# Fitting a minibinder to a Dictyostelium tRNA-binding domain

This site on a tRNA-binding domain-containing protein from Dictyostelium posed a mixed chemical problem. An acidic loop, a proline-rich N-terminal stretch and a region of basic and hydrophobic side chains all had to be met by one 84-residue, three-helix binder.

Target sequence: MELPTTPEEIDIEDFFKVDLRVAKVIDAQHVEKANKLLKLTLDLGLKKVKPQPQVEQKSPEENINTTTTTEELKPTVESQVTESPVQPERDIRTVFSGIKAYYSPEQLIGKNVIYCANLKKRTMKFGVSEGMVLCASDEEGKKVLYTTTDDGSEPGMRVF

Starting binder: SEFDKLMDKALALYRIALKKVKRKIREVEAKGGDKEALEKLYAIWYRLFEKFLYIKMVADDESDYEEVKDIAKEFREYAKLLDQ

Predicted starting complex, target first:
Amino acid sequence: MELPTTPEEIDIEDFFKVDLRVAKVIDAQHVEKANKLLKLTLDLGLKKVKPQPQVEQKSPEENINTTTTTEELKPTVESQVTESPVQPERDIRTVFSGIKAYYSPEQLIGKNVIYCANLKKRTMKFGVSEGMVLCASDEEGKKVLYTTTDDGSEPGMRVF
Amino acid sequence: SEFDKLMDKALALYRIALKKVKRKIREVEAKGGDKEALEKLYAIWYRLFEKFLYIKMVADDESDYEEVKDIAKEFREYAKLLDQ
């Protein structure tokens, strides 16, 4: 059997590959037939709208239409820019977390937790888990505690 | 279920291996703290906890059966190694 090694040091750029966010637990449920899981519904705040250039420089394609005509509606650019005619949806995630032995749903609803938002989804028989709530555990699993911020955090804040 | 029994077995093996690695670390420290021996024992301890976290936080149903089975075998192998 080949022996393991301890984790290596990483650069700060590698640390930032993990997308940690504050998320609010807006629902928590027992899962039938699961011995260890709670199903959590997490609110990560409003979704960010990312610009999607249709044509960056390839050009050109040729979409001659300019949509630029729309931007000149009114003079105050900020008001044109700040007017979001499309209201962004909230970013809601479902996560299955192995904390049933440590928390009831009532203890979790309303709490802010630290959440890894960019974990690959896991498909399980109960549904799809879209990330992981970060917890601290002793080495024997007798105490498992969710992690959170000091007072004042809001859903969607980036954790570092 | 058979998966639940496997999970209970894996956790029991983890606890055994964890106790053994911590005992060995204390023994080596009491004998002068051989750095090479401690490094190997700390690496085993880290690996045990990493796999325990997988079982605790990630694995939960039959689609995880083979991975949990492999983890249980790894825990058993470490426990036997640490008996030396």
């Amino acid at each position: 059997m080949e022996l393991p090694t301890t984790p290596e040091e990483i650069d700060i750029e590698d640390f930032f590959k993990v997308d940690l966010r504050v998320a609010k637990v807006i629902d928590a449920q027992h899962v039938e037939k699961a011995n260890k899981l709670l199903k959590l519904t997490l609110d990560l705040g409003l979704k960010k709208v990312k610009p999607q250039p249709q044509v960056e420089q390839k050009s050109p394609e040729e979409n001659i239409n300019t949509t630029t005509t729309t931007e000149e509606l009114k003079p105050t650019v900020e008001s044109q820019v700040t007017e979001s005619p499309v209201q962004p949806e909230r970013d809601i995630r479902t996560v299955f977390s192995g904390i049933k032995a440590y928390y009831s749903p009532e203890q979790l609803i309303g709490k802010n937790v630290i959440y890894c938002a960019n974990l690959k989804k896991r498909t399980m028989k109960f549904g799809v888990s879209e990330g992981m709530v970060l917890c601290a555990s002793d080495e024997e699993g007798k105490k498992v505690l969710y992690t959170t911020t000091d007072d004042g955090s809001e859903p969607g804040m980036r954790v570092f | 279920s058979e998966f639940d029994k496997l999970m209970d077995k894996a956790l029991a093996l983890y606890r055994i291996a964890l106790k053994k690695v911590k005992r060995k670390i204390r023994e080596v420290e009491a004998k002068g703290g051989d750095k090479e021996a401690l490094e190997k024992l700390y690496a085993i301890w880290y690996r045990l906890f990493e796999k325990f976290l997988y079982i605790k936080m990630v694995a939960d149903d039959e689609s995880d059966y083979e991975e949990v089975k492999d983890i249980a075998k790894e825990f058993r192998e470490y426990a036997k190694l640490l008996d030396q």

All structures and binding effects here were computed rather than measured, and may be mistaken.

At the start, binder helices 1 and 2 met the target's acidic loop, D138 to G141. Helices 2 and 3 lay against target M1 to P7, while the end of helix 2 and the following loop reached target K36, L37, R122 and K125.

Each trial was built on and compared with the baseline, the best design so far. Below, residues belong to the binder unless marked as the target's.

## Trial 1: L18R + F52D

L18R + F52D was expected to hurt binding. In helix 1, R18 rested against target E139 as leucine had. In helix 2, D52 lost the phenylalanine's packing against target E140 and G141, and probably brought an unwelcome negative charge to the acidic loop.

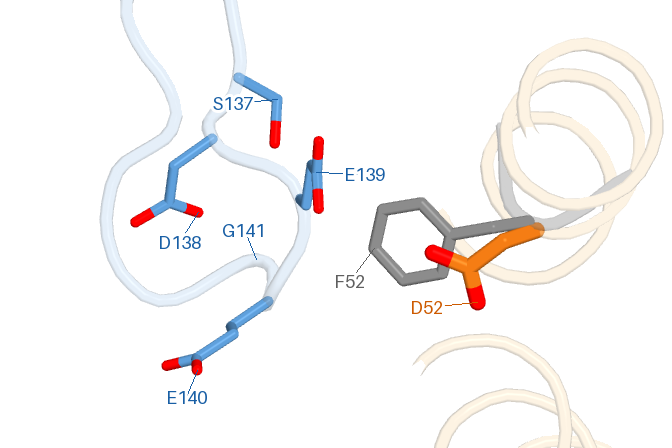
F52D beside target S137 to G141, with the old side chain gray, the new one orange and target residues blue. These views use one predicted model apiece and draw its polar contacts as dashes; some don't hold up in repeat predictions, and the text doesn't count them.

## Trial 2: I44G + D61T

Together, I44G + D61T were expected to hurt. Glycine in helix 2 left target P4 barely contacted, and A43 and Y78 also lost that proline. In the loop, T61 lay against target K125 and F126 but lacked aspartate's hydrogen bond to the K125 backbone. Either loss could have mattered.

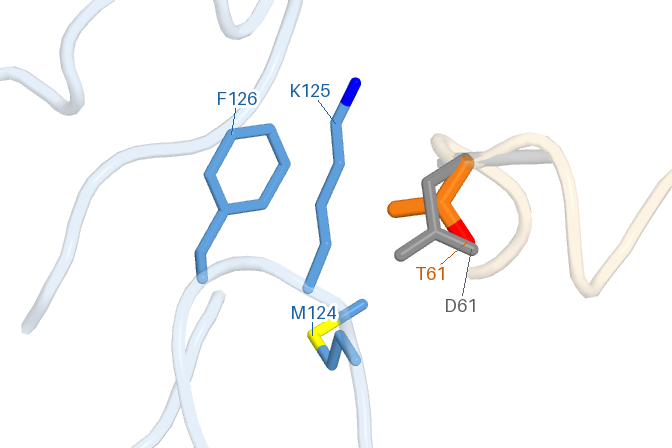
D61T near target M124, K125 and F126.

## Trial 3: Y46R + L53R

The helix 2 pair Y46R + L53R was expected to hurt. R46 kept the tyrosine's contact with target P7, while R53 found no stable partner where leucine had grazed target S137. F49 lost target D138, although D60 gained target A34 and N35, leaving no clear cause.

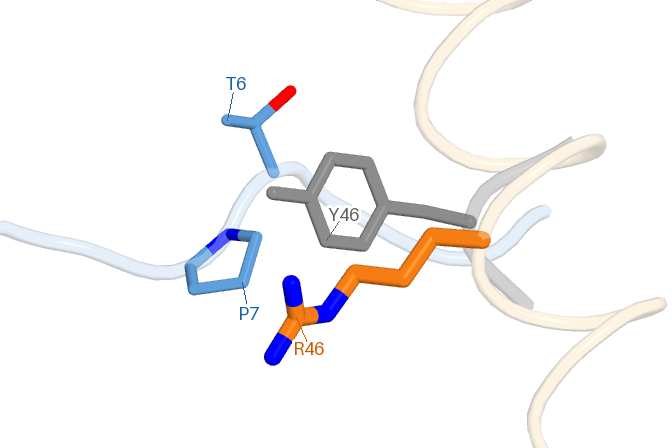
Y46R beside target T6 and P7.

## Trial 4: A43S + Y46R

A43S + Y46R was expected to hurt badly. The original helix 2 residues had covered target P4, T5 and P7. The mutant could not be placed reliably on the target, so no new contacts were available to explain the drop.

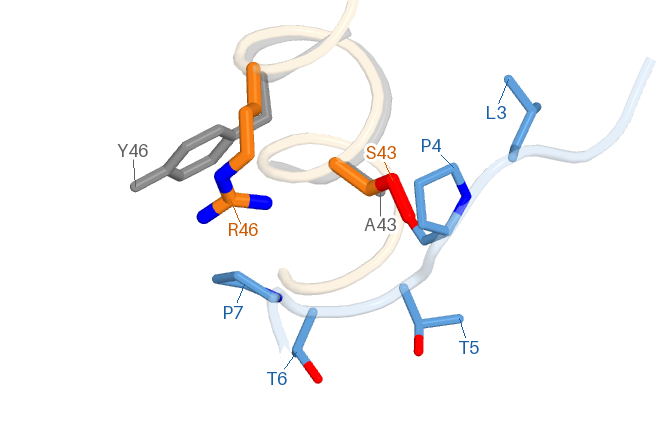
A43S and Y46R with target L3 to P7.

## Trial 5: Y46R + D60V + L81K

Combining Y46R + D60V + L81K was expected to hurt. R46 reached target T5 as well as P7, and loop residue V60 added target M124 to L37, but K81 in helix 3 let go of target M1. The binder shifted, gaining a salt bridge from D8 to target K36 while A43 and I44 left target P4, apparently a poor trade.

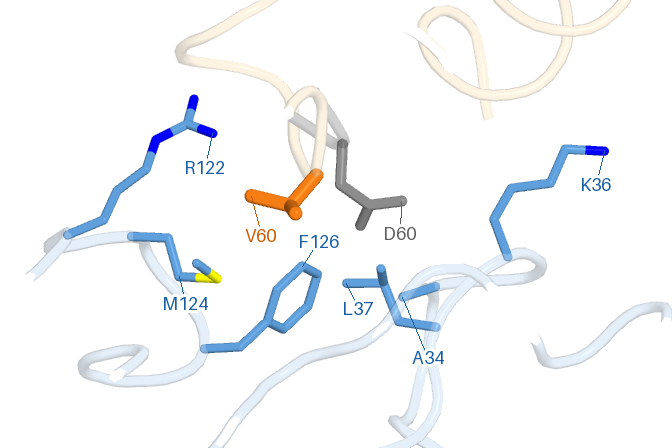
D60V among target residues including L37, R122 and M124.

## Trial 6: M7Q + W45T + V58Q

Little change was expected from M7Q + W45T + V58Q. Q7 in helix 1 gained a hydrogen bond to target K36, while I55 lost one. In helix 2, T45 gave up tryptophan's hydrogen bond to target E139, and Q58 only skimmed target R122, where valine had packed. Gains and losses may have cancelled, and the baseline stayed.

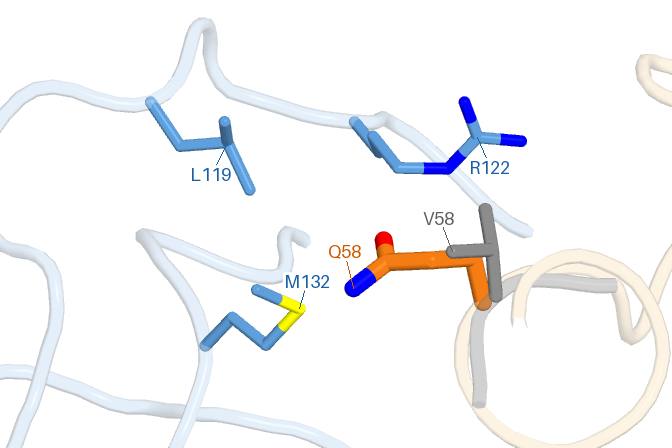
V58Q near target L119, R122 and M132.

## Trial 7: D4E + A43Q + D60K

D4E + A43Q + D60K was expected to hurt. E4 in helix 1 still hydrogen-bonded to target N35, and K60 extended from target L37 to F96 and M124. However, Q43 lost alanine's contacts with target P4 and T5, and the binder shifted, breaking the hydrogen bond from W45 to target E139.

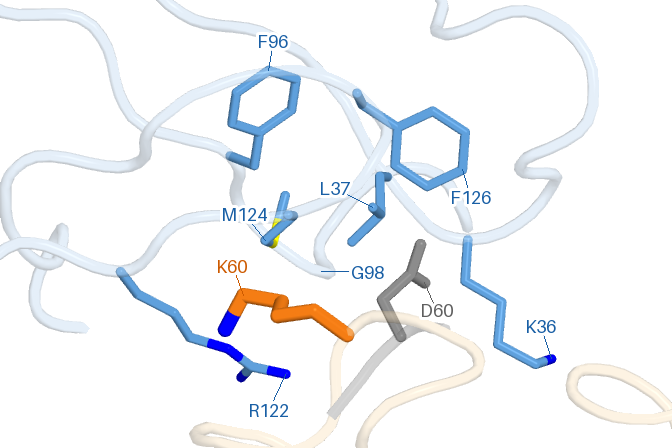
D60K among target residues including L37, F96 and M124.

## Trial 8: K22R + D60P

K22R + D60P was expected to help, and both mutations entered the baseline. In helix 1, lysine had formed a salt bridge with target E139 alone, whereas arginine's broad guanidinium group engaged both E139 and E140. P60 gave up target L37 but may have stiffened the loop, where D61 now packed against target M124 instead of K125. Neither mutation was tested alone.

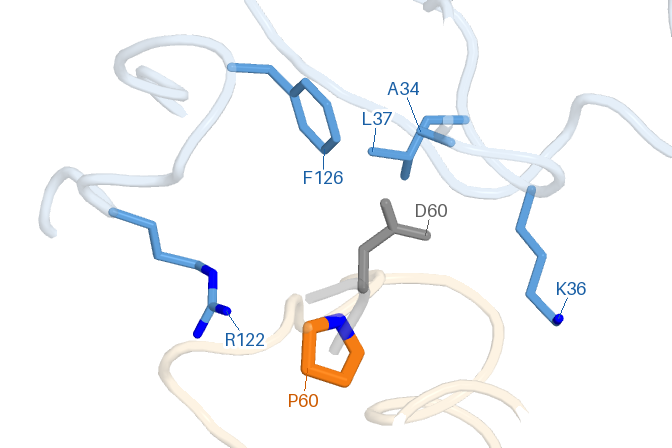
D60P near target K36, L37 and R122.

## Trial 9: K31A + V58Y

K31A + V58Y was expected to leave binding about the same and was not kept. Position 31 in helix 1 had no lasting target contact in either form. Y58 retained valine's packing against target R122 and added a backbone hydrogen bond to it, without evident net benefit.

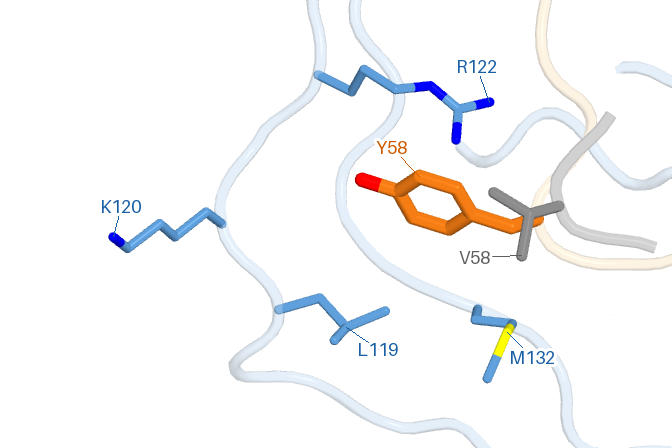
V58Y beside target L119, K120, R122 and M132.

## Trial 10: R22M + F52E

The pair R22M + F52E was expected to hurt severely. Neutral methionine removed the salt bridges to target E139 and E140, and E52 merely brushed target G141, where the ring had packed. Removing a positive charge while adding a negative one probably made this face a poor match for the acidic loop.

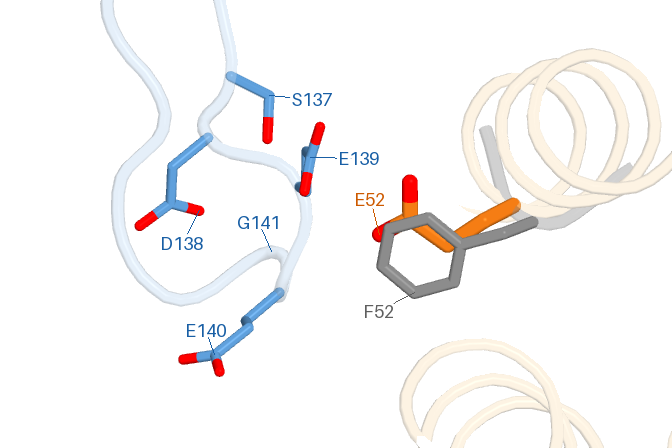
F52E beside target S137 to G141.

## Trial 11: E39L + A43N

E39L + A43N, both in helix 2, were expected to hurt greatly. L39 lost only a marginal contact with target T6. N43 still packed against target P4 and T5 and added hydrogen bonds to the target backbone at P4 and T6. These contacts did not explain the result, though confining a larger polar group may have been costly.

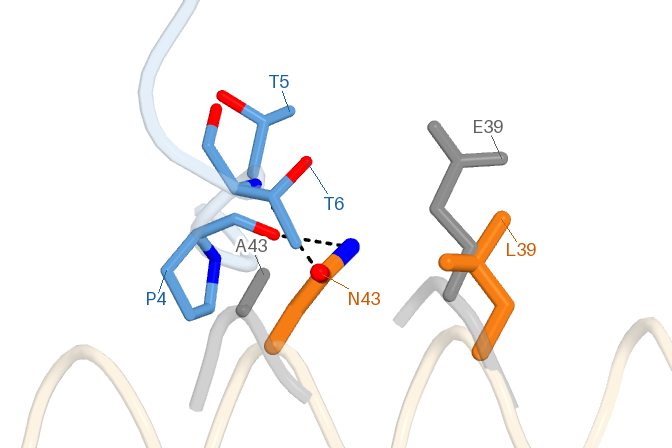
A43N and E39L near target P4, T5 and T6.

## Trial 12: V58Y + A59Y

Two tyrosines, V58Y + A59Y, were expected to help and were carried forward. At the end of helix 2, Y58 reached target L119 as well as R122. In the loop, Y59 covered target K36 as well as L37. Both made backbone hydrogen bonds to target R122, which lost its salt bridge with D64. Since V58Y had brought no evident gain in trial 9, the benefit probably required Y59, alone or with its neighbor.

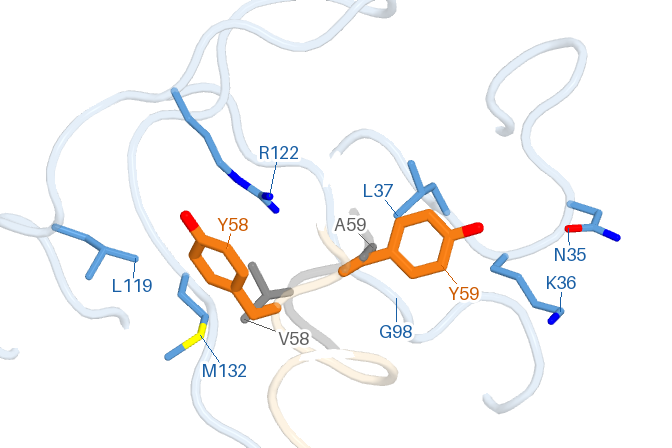
A59Y and V58Y among target residues including K36, L37, L119 and R122.

## Trial 13: A43R + Y58F

A43R + Y58F was expected to hurt. R43 kept target P4 and exchanged T5 for L3 and T6, while I44 lost its hold on that proline. F58, lacking the hydroxyl, kept its contacts with target R122 but no longer reached target L119. The cost could have arisen at either site.

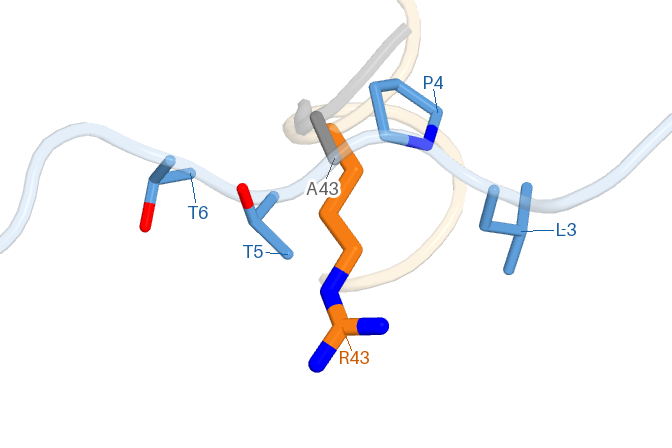
A43R beside target L3 to T6.

## Trial 14: R22M + F52L

Introducing R22M + F52L was expected to hurt. The salt bridges to target E139 and E140 disappeared, and leucine only grazed the loop that phenylalanine had covered. W45 also lost its hydrogen bond to target E139. The drop was milder than in trial 10, perhaps because leucine added no negative charge, although the baselines differed.

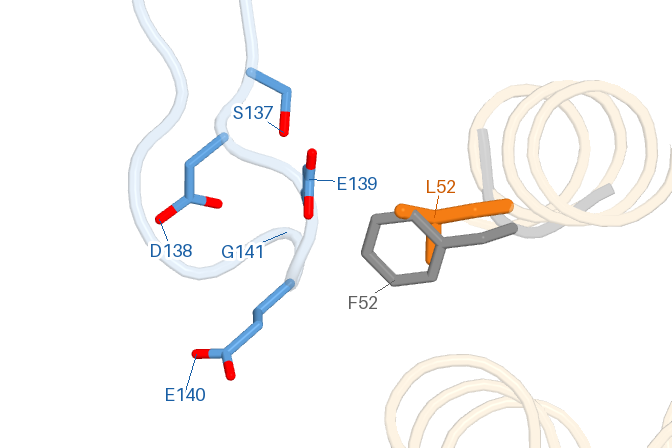
F52L beside target S137 to G141.

## Trial 15: Y42N + W45R + E50D

The helix 2 mutations Y42N + W45R + E50D were expected to help, and all joined the baseline. R45 replaced tryptophan's hydrogen bond to target E139 with a salt bridge, and F49 gained target S137. N42 scarcely reached target T6, and position 50 remained without a stable partner. The new charge pair was a plausible explanation, but it was not isolated.

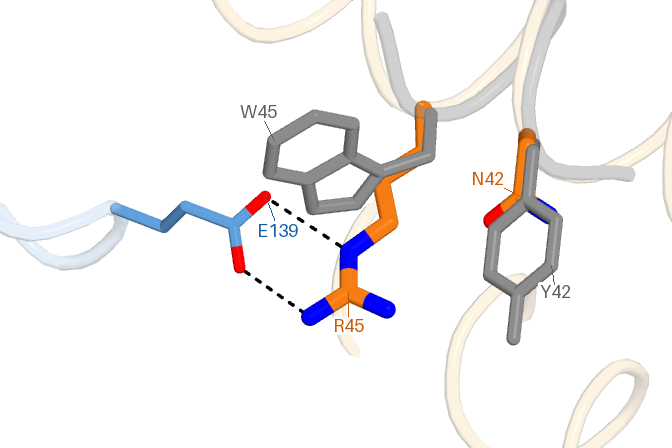
W45R and Y42N with target E139.

## Trial 16: R47D + F49I

R47D + F49I, also in helix 2, was expected to hurt. D47 stayed against target P4 despite the reversed charge. I49 reached only target E139, whereas the ring had spanned S137 to E139, so thinner coverage of the loop may have contributed.

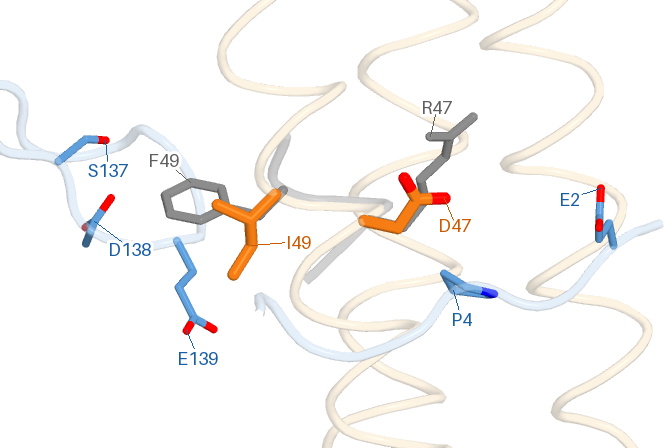
F49I and R47D with target E2, P4 and S137 to E139.

## Trial 17: F49R + D61W

The combination F49R + D61W was expected to hurt. R49 lost all of the ring's packing and formed no salt bridge, suggesting that a positive charge near the acidic loop needed the right geometry. W61 spread over target M124, K125 and F126 but sacrificed the hydrogen bond to the K125 backbone. M57 also lost target G98 and Y102.

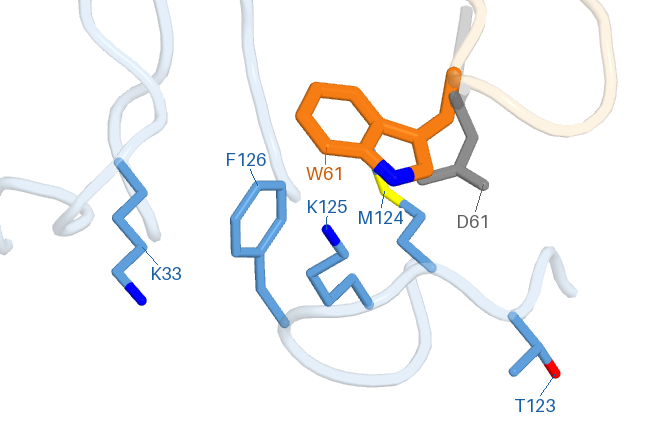
D61W near target K33 and T123 to F126.

## Trial 18: Y46L + F49K + K56S

Y46L + F49K + K56S was expected to hurt. L46 kept target P7, and position 56, late in helix 2, made only glancing contacts before and after. K49 retained target E139 but lost S137 and D138, again consistent with a preference for the ring. M57 exchanged target Y102 for I99.

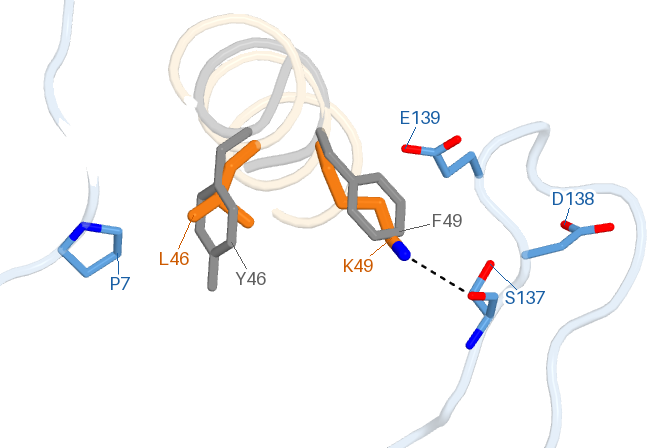
F49K and Y46L with target P7 and S137 to E139.

## The resulting design

The best design came from trial 15 and carried K22R + Y42N + W45R + E50D + V58Y + A59Y + D60P. Together, these mutations were expected to help greatly relative to the start, and the interface was predicted with confidence.

Final binder: SEFDKLMDKALALYRIALKKVRRKIREVEAKGGDKEALEKLNAIRYRLFDKFLYIKMYYPDESDYEEVKDIAKEFREYAKLLDQ

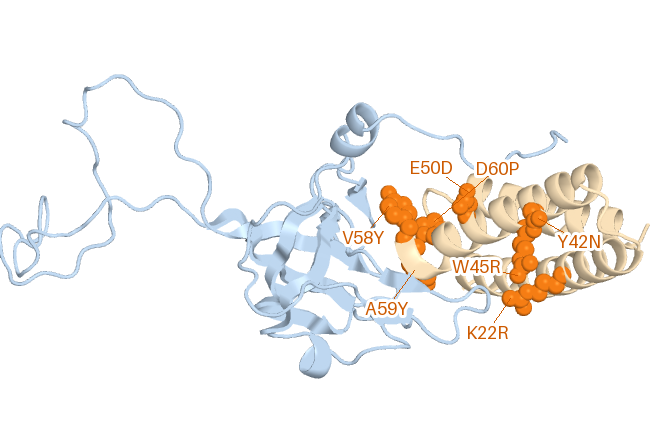
The final complex, with the target pale blue, the binder pale orange and side chains that differ from the start as orange spheres.

## What this target wants

At the target's acidic loop, the predictions favored arginines at binder positions 22 and 45 for salt bridges, with phenylalanines at 49 and 52 for packing. Every variant that replaced either ring fared worse, whether with an acidic or aliphatic residue at 52 or a basic or aliphatic one at 49.

Against the target's N-terminal prolines, they favored keeping a small alanine at 43, flanked by I44 and Y46. Near target K36, L37 and R122, they favored tyrosines at 58 and 59 followed by proline, with D61 preserving its hydrogen bond to the target K125 backbone.

Because mutations came in groups, these preferences remained inferences. Overall, the predictions favored avoiding larger polar residues at 43, keeping the charge at 22, and preserving aromatic packing on the acidic loop.